# Residue swaps in a minibinder against heme iron utilization protein

The target is heme iron utilization protein from an unclassified member of the Alphaproteobacteria, and the binder is a 94-residue minibinder.

Target sequence: MSLSSQSTVVAAGARALVRQCDRAILSTAQADEGGWPYGSLVMTACDYEGKPIMLLSDLAEHSKNLSQDVRASLLFDATDGLENPLTGARVTVMGRAVLTKTLTDRERYLARHPSSAVYVDFADFKFYSVEVTRVHQVAGFGQIDWISAEAFLCETSRMTEFAAVEAQIIEKLNRESMDKESLYGSVSLVLAGDDWSFTGIDPEGCDLRAGSRVRRILFDKPVTDLASTLDALKELAGRTTTA

Starting binder sequence: GIREHKGGIYRYTLEGQVEVKAKEFEDFANAARYMAKALRKFPGVKVELEIEREELPNERVIVKAKFVVETESESLMDQLQSILDWFMMQLGFS

Computed backbone of the complex, before any changes:
Amino acid sequence: MSLSSQSTVVAAGARALVRQCDRAILSTAQADEGGWPYGSLVMTACDYEGKPIMLLSDLAEHSKNLSQDVRASLLFDATDGLENPLTGARVTVMGRAVLTKTLTDRERYLARHPSSAVYVDFADFKFYSVEVTRVHQVAGFGQIDWISAEAFLCETSRMTEFAAVEAQIIEKLNRESMDKESLYGSVSLVLAGDDWSFTGIDPEGCDLRAGSRVRRILFDKPVTDLASTLDALKELAGRTTTA
Amino acid sequence: GIREHKGGIYRYTLEGQVEVKAKEFEDFANAARYMAKALRKFPGVKVELEIEREELPNERVIVKAKFVVETESESLMDQLQSILDWFMMQLGFS
């Protein structure tokens, strides 16, 4: 493994943790209080690049802070259930929180957090995307890495075409989940079973939810189009069934 | 919040308050009203909302909001309770 390949693996690990999480601790600066740090819990989704997406009310303290200072950090934490949480993985994504009206950002957030549909269109709720500047990962003892935004973000040249691929596949996986005879139904039965629904696909994997629980299944290698995505899903389903 | 089940009806009562600038009172009150309106769109759901204003020094107020939500469906009540709790917490009500 080359040094370039090592950096790519480290960044992919950090990105995977961020994509897997459904929430983060958002830190913002209280400009009227001399920049005093303020922490709040936010629900998150990710775009295809790995940029966090948030839905925030203008009335919340963190939104008031962001209106005066767009700098933000999000702490993503995979330490739940550990006897010693300091041994667990966590990732801090630092960047600028900017308004987004991108339809895909909205759709991916609502798929991950469907209860937000009740208030998503209230006048005071707005979507924010994090323009990543740098990332800090602690992945256990001795595994501490600063990761550039360029290394953390996944290649974006395919985003528009991939959105159409994602929509087709998710719609069929969820709609045909009870049809064991169909390609999509057979894959969905193995990977999602009766309890889980697919909520997102990106080049590196797929996301599922069951009630308040989230789950992520990783592809062995990135996918770029409908055919490669279907092949990756079939491989995962076949491996699970035969194993 | 307090959840009850009596006579086939599930009831959830959530009271909270938040201290804000006096000029923000109507923004918070309207957010609560929009939530009550949104919850009423669910079939068979009844929502009562009470909003109060308590004056404080230095042009600040306490906004008090009390939701009472009722439905015959346990699964819908689970969903509505979760939505309302998160909404109120994000706006700073406690």

Every structure and outcome described here was computed with a structural model, not measured, so the effects are likely but unverified.

1. With Ser73 to Asp, the hold of the binder on the target was predicted to be unchanged. The best design so far therefore stayed the starting one. Ser73 lies in a binder loop and had no steady contact with the target, and Asp73 had none either. A new negative charge placed away from the interface probably had nothing there to help or disturb.

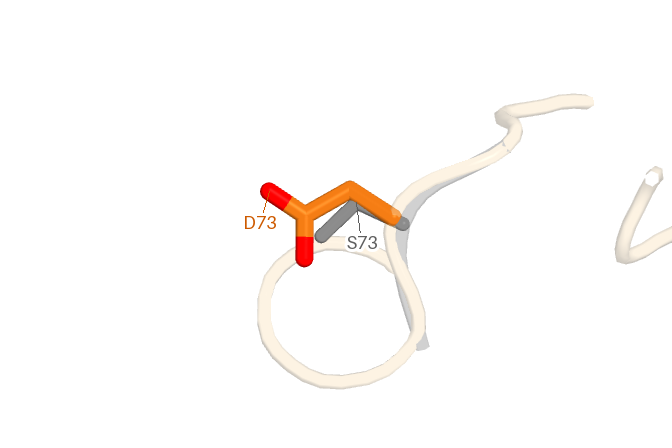
Ser73 to Asp in the binder, with the old side chain in gray and the new one in orange; no target residue (blue) is close enough to be drawn. The close-ups each come from a single predicted structure, whose polar contacts are dashed; a bond that most other predictions lack is treated as absent in the text.

2. Under Ala31 to Leu, Leu39 to Phe, Ile83 to Val and Trp86 to Phe, the interface with the target was predicted to become weaker, and the swaps were dropped. On the binder's first helix, Leu31 made fuller contact with the target's Leu59, Phe122 and Asp124 than Ala31 had, and Phe39 pressed on Val118. On the second helix, Val83 lost Val118, Phe86 kept Met43 but lost Tyr119, and the unchanged Phe87 lost Phe122. With four swaps together, the loss cannot be pinned on any one.

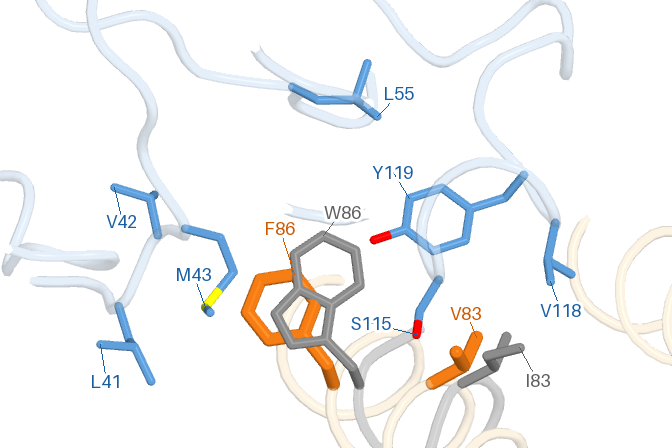
Trp86 to Phe and Ile83 to Val in the binder, near the target's Met43, Ser115, Val118 and Tyr119.

3. Consider Trp86 to Ile alone, on the binder's second helix. Relative to the best design so far, the predicted affinity was neither raised nor lowered, so the design stayed as it was. Trp86 had lain against the target's Met43 and Tyr119, while Ile86 only grazed Ser115 and Tyr119. Nearby, Phe87 picked up Tyr119 as Ile83 let it go, and the side chain of Gln90 moved its hydrogen bond from the backbone of Ser57 to that of Leu55 and touched Phe125. These new contacts may have made up for the lost indole ring.

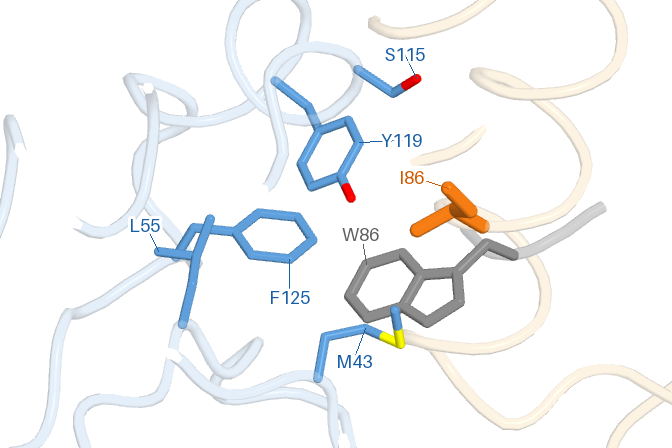
Trp86 to Ile in the binder, near the target's Met43, Ser115, Tyr119 and Phe125.

4. The variant with Glu24 to Leu, Tyr34 to Met, Phe42 to Leu and Ile83 to Val gave a predicted loss of affinity and was not kept. On the first helix, Leu24 could not keep the salt bridge that Glu24 had made with the target's Lys64, while Met34 still rested on Phe122. In the loop that follows, Leu42 had only slight contact with Val118, where Phe42 had been firmly placed. Val83 lost Val118, and Asp27 lost Leu59. Gln90 gained Leu56, Ala60 and a hydrogen bond to His62, which did not rescue the prediction. The swaps came together, so their shares are unknown.

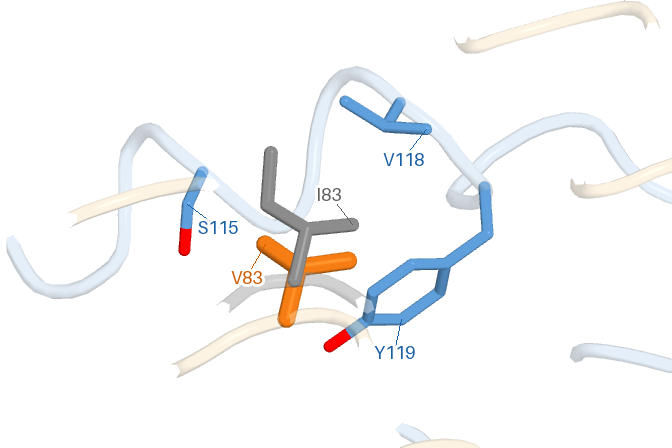
Ile83 to Val in the binder, near the target's Ser115, Val118 and Tyr119.

5. Set against the best design so far, the variant with Ala31 to Leu was computed to be worse, and Ala31 stayed. This first-helix alanine had only brushed the target's Leu59 and Phe122. Leu31 reached both more fully and added Asp124 and Phe125, so the contact list grew while the prediction fell. One plausible reading is that there is little room here for a larger side chain.

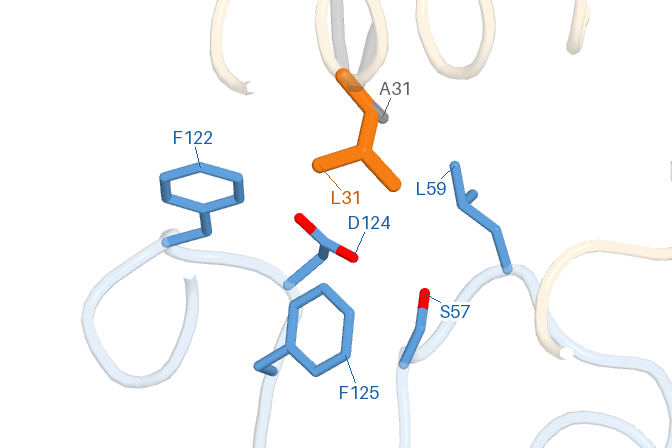
Ala31 to Leu in the binder, near the target's Leu59, Phe122, Asp124 and Phe125.

6. With Ala38 to Val, Leu39 to Ala, Gln90 to Met and Leu91 to Phe, the hold of the binder on the target was predicted to loosen greatly, and the swaps were discarded. In the best design so far, Ala38 sat against the target's Phe122, Leu39 grazed Val118, the side chain of Gln90 hydrogen-bonded to the backbone of Ser57, and Leu91 covered Leu59. The model could not place the new variant reliably, so its contacts cannot be read, nor can one swap be singled out.

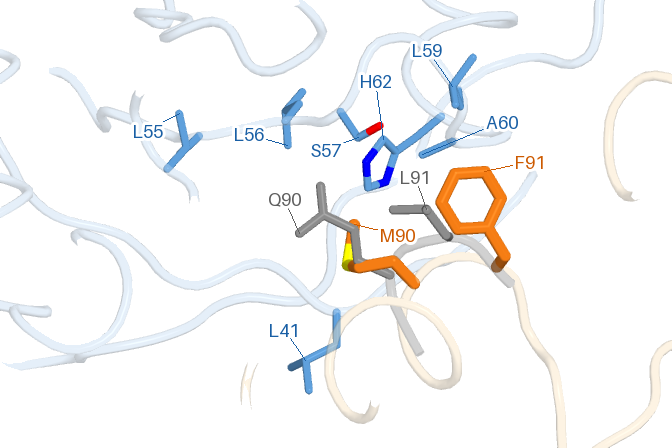
Gln90 to Met and Leu91 to Phe in the binder, near the target's Leu55, Ser57, Leu59 and Ala60.

7. Under Leu91 to Arg, the interface with the target was predicted to become much weaker, so Leu91 was retained. This second-helix leucine had rested on the target's Leu59. Arg91 still touched Leu59, and it added Phe125, a hydrogen bond to Ser57 and a salt bridge with Asp124, while Asp27 on the first helix lost Leu59. The new polar bonds apparently did not repay the cost of putting a charged side chain where a greasy one had been.

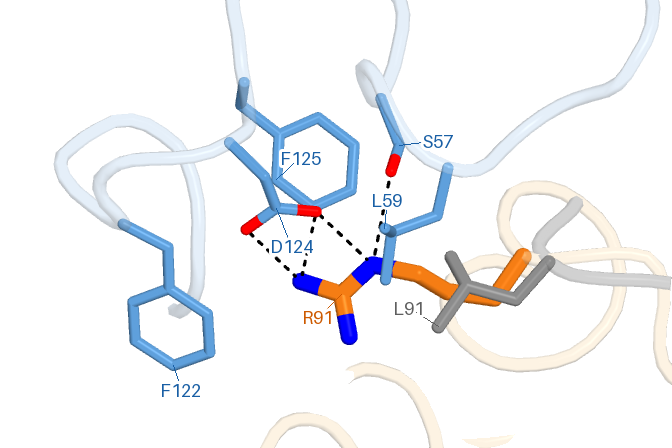
Leu91 to Arg in the binder, near the target's Ser57, Leu59, Asp124 and Phe125.

8. Consider Met35 to Trp, Ala38 to Met, Trp86 to Ile and Gln90 to Phe. Relative to the best design so far, the predicted affinity was lowered sharply, and none of the four was carried forward. Met35 had touched the target's Val118, Tyr119 and Phe122, with Ala38 beside it on Phe122. The model again gave no trustworthy placement, which leaves the new contacts unknown. Trp86 to Ile had been neutral alone, so the trouble more likely came from the other three, all of which added bulk or greasiness.

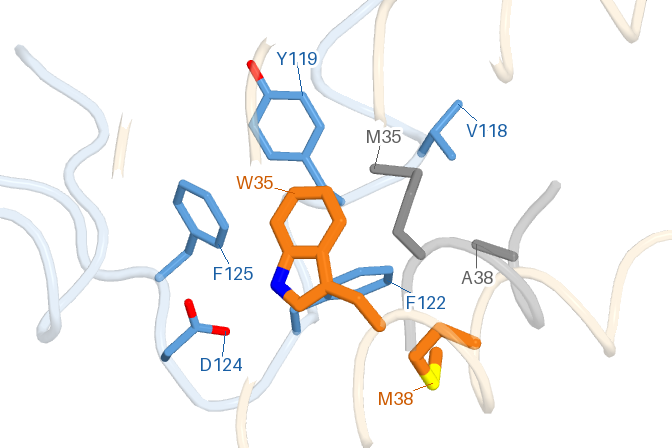
Met35 to Trp and Ala38 to Met in the binder, near the target's Val118, Tyr119 and Phe122.

9. The variant with Tyr34 to Arg, Glu59 to Gly, Trp86 to Ile and Gln90 to Ser gave a predicted gain in affinity and became the best design so far. On the first helix, Arg34 kept the contact with the target's Phe122 and added a salt bridge with Asp124, a natural pairing of opposite charges. Residue 59, in a loop, touched nothing on the target before or after. Ile86 made only light contact with Met43, Ser115 and Tyr119. Ser90 gave up the hydrogen bond to the backbone of Ser57 and lay against Phe125. Elsewhere, Ser82 gained a hydrogen bond to Ser115, and Phe87 gained Tyr119 as Ile83 lost it. The salt bridge is a likely contributor, but no variant isolated it.

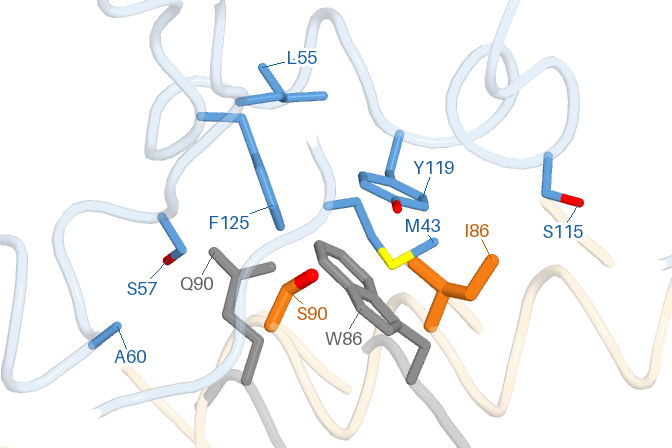
Gln90 to Ser and Trp86 to Ile in the binder, near the target's Met43, Ser57, Tyr119 and Phe125.

10. Set against this new best design so far, the variant with Ile83 to Val was computed to be equivalent, so Ile83 remained. On the second helix, Ile83 touched the target's Ser115 and Val118; Val83 kept both and also reached Tyr119. The two side chains are both branched and greasy and differ little in size, which probably explains the small effect.

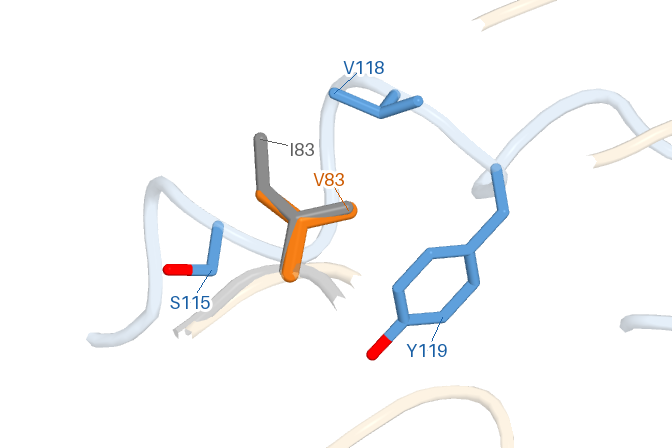
Ile83 to Val in the binder, near the target's Ser115, Val118 and Tyr119.

11. With Ala31 to Tyr, the hold of the binder on the target was predicted to loosen greatly, and the swap was rejected. Ala31 had just touched the target's Leu59. Tyr31 lay on Leu59, Phe122 and Asp124 and hydrogen-bonded to Asp124, but the salt bridge between Arg34 and that same aspartate was lost. As with leucine at this position, more contact came with a poorer prediction, consistent with a spot that is short of room.

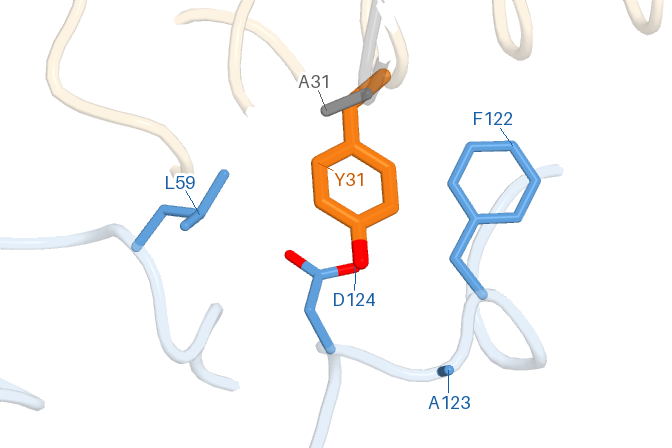
Ala31 to Tyr in the binder, near the target's Leu59, Phe122 and Asp124.

12. Under Phe28 to Trp, Arg34 to Thr, Ala38 to Phe and Ser90 to Tyr, the interface with the target was predicted to become much weaker, and the best design so far stood. Phe28 had covered the target's Leu59, Arg34 had held Asp124 and touched Phe122, Ala38 had lightly met Val118 and Phe122, and Ser90 had rested on Phe125. The variant's pose was too uncertain to show what replaced these contacts. Thr34 carries no charge and so could not have kept the salt bridge, but three larger aromatic side chains arrived with it, and the causes cannot be separated.

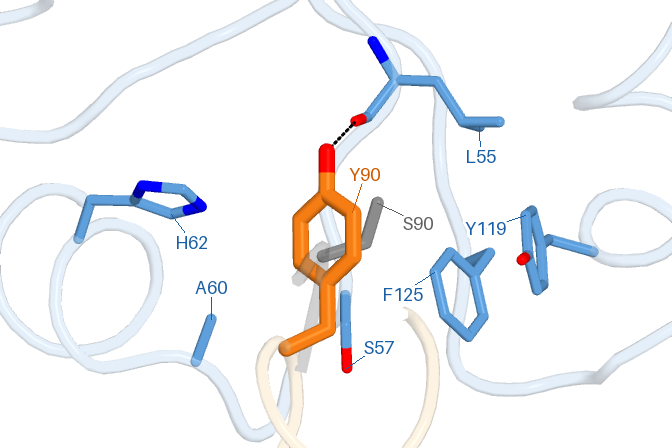
Ser90 to Tyr in the binder, near the target's Ser57, Ala60, Tyr119 and Phe125.

13. Consider Glu24 to Asp, on the first helix. Relative to the best design so far, the predicted affinity was neither raised nor lowered, and Glu24 stayed. Glu24 made a salt bridge with the target's Lys64. Asp24 has the same charge on a shorter side chain and made no steady contact. The lack of any penalty suggests that this salt bridge adds little to the predicted hold.

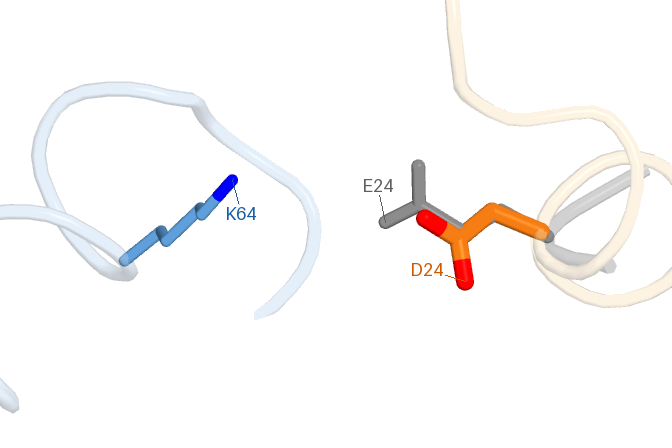
Glu24 to Asp in the binder, near the target's Lys64.

14. The variant with Phe87 to Met gave a large predicted loss of affinity, so Phe87 was kept. This second-helix phenylalanine touched the target's Tyr119, Phe122 and Phe125, whereas Met87 kept only Tyr119. Met35 also lost Val118, and Ser82 lost its hydrogen bond to Ser115. An aromatic ring probably suits this aromatic cluster better than a flexible methionine.

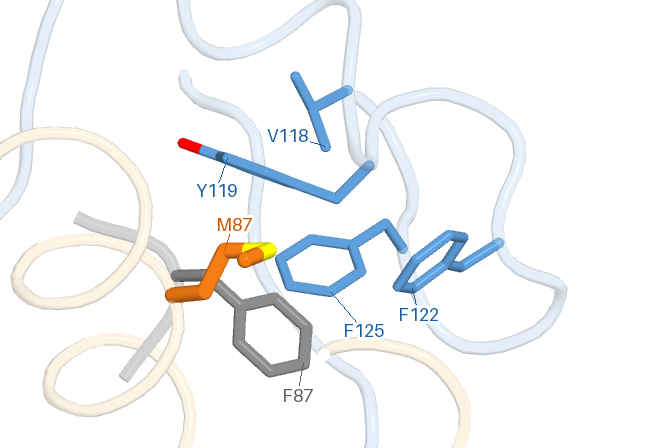
Phe87 to Met in the binder, near the target's Tyr119, Phe122 and Phe125.

15. Set against the best design so far, the variant with Leu91 to Gln was computed to be worse, and Leu91 stayed. Leu91 had covered the target's Leu59 and Phe125. Gln91 kept Phe125 and gained hydrogen bonds to Ser57 and Asp124, but it left Leu59, as did Asp27. As with arginine here, added polar bonds did not seem to repay the loss of a greasy side chain.

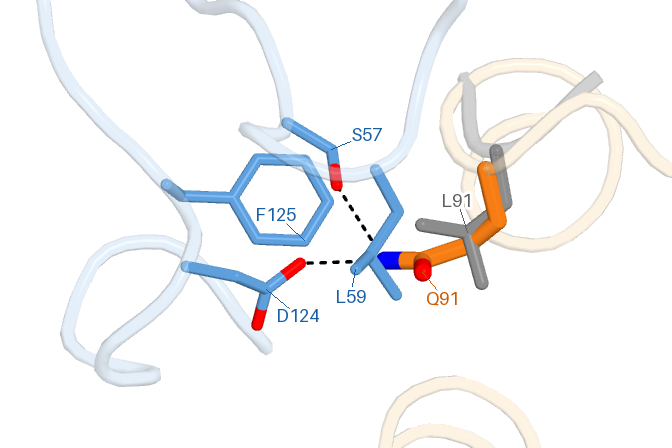
Leu91 to Gln in the binder, near the target's Ser57, Leu59, Asp124 and Phe125.

16. With Phe28 to Tyr, Leu39 to Phe, Phe42 to Asp and Ile83 to Val, the hold of the binder on the target was predicted to loosen, and the swaps were not adopted. Tyr28 stayed on the target's Leu59 and gained hydrogen bonds to that residue's backbone and to Lys64. Phe39 barely reached Val118, while Asp42 lost the contact Phe42 had made with it. Val83 added Tyr119, and Asp27 lost Leu59. Ile83 to Val had been neutral alone, so the fault more likely lies among the others, perhaps with the charged Asp42 in place of a greasy ring.

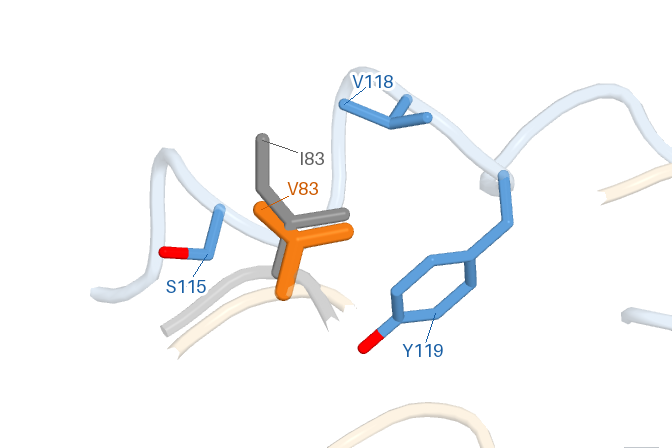
Ile83 to Val in the binder, near the target's Ser115, Val118 and Tyr119.

17. Under Met35 to Leu, the interface with the target was predicted to become stronger, and this variant became the best design so far. On the first helix, Met35 had touched the target's Val118, Tyr119 and Phe122. Leu35 only skimmed Val118 and Phe122 and lost Tyr119. The contacts do not explain the gain.

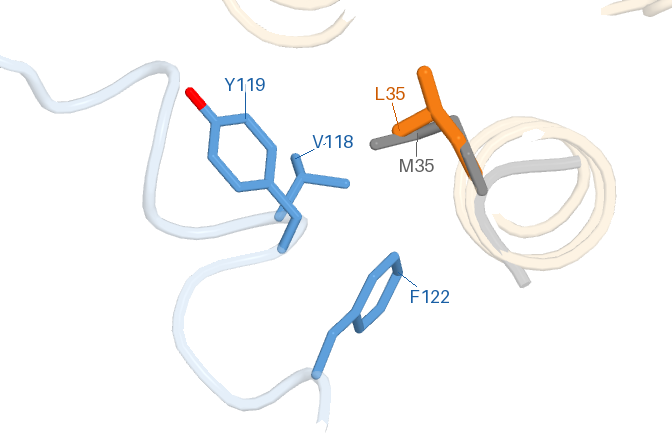
Met35 to Leu in the binder, near the target's Val118, Tyr119 and Phe122.

This last variant was the best overall. It differs from the starting design by Tyr34 to Arg, Met35 to Leu, Glu59 to Gly, Trp86 to Ile and Gln90 to Ser, and it was predicted to bind far more strongly.

Final binder sequence: GIREHKGGIYRYTLEGQVEVKAKEFEDFANAARRLAKALRKFPGVKVELEIEREELPNGRVIVKAKFVVETESESLMDQLQSILDIFMMSLGFS

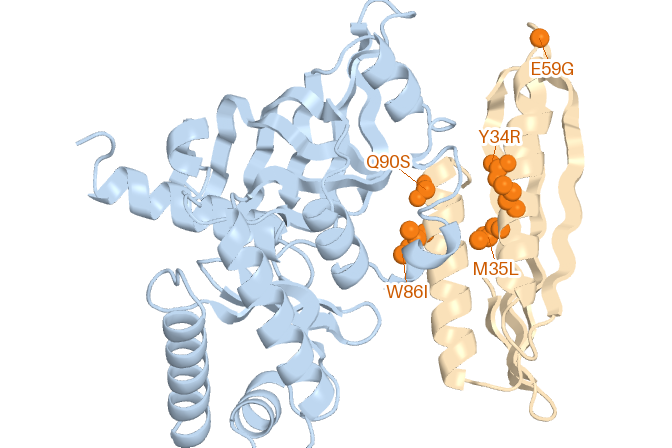
The whole final complex, with the target in pale blue, the binder in pale orange and the side chains that differ from the start as orange spheres.

## What this target wants from a binder

The predictions favor a greasy, well-fitted core with charge at selected places. On the second helix, position 87 needs an aromatic ring for the target's Tyr119, Phe122 and Phe125, and position 91 needs leucine against Leu59; polar replacements there scored poorly even when they gained bonds. Position 83 accepts isoleucine or valine, and position 86 tolerates isoleucine in place of tryptophan.

On the first helix, position 31 should stay small, since larger side chains gained contacts yet lost predicted affinity. Leucine is favored at position 35, for reasons the contacts do not show. Arginine at position 34 can pair with Asp124, and serine at position 90 sits against Phe125, but both arrived in a group, so their separate worth is unproven. The salt bridge from position 24 to Lys64 looks dispensable.

Phe28, Ala38 and Phe42 are best left alone for now: their replacements appeared only in groups that fared worse, so the evidence is suggestive. Above all, a longer list of contacts is not a reliable sign of a better predicted binder; the fit and character of each side chain matter too.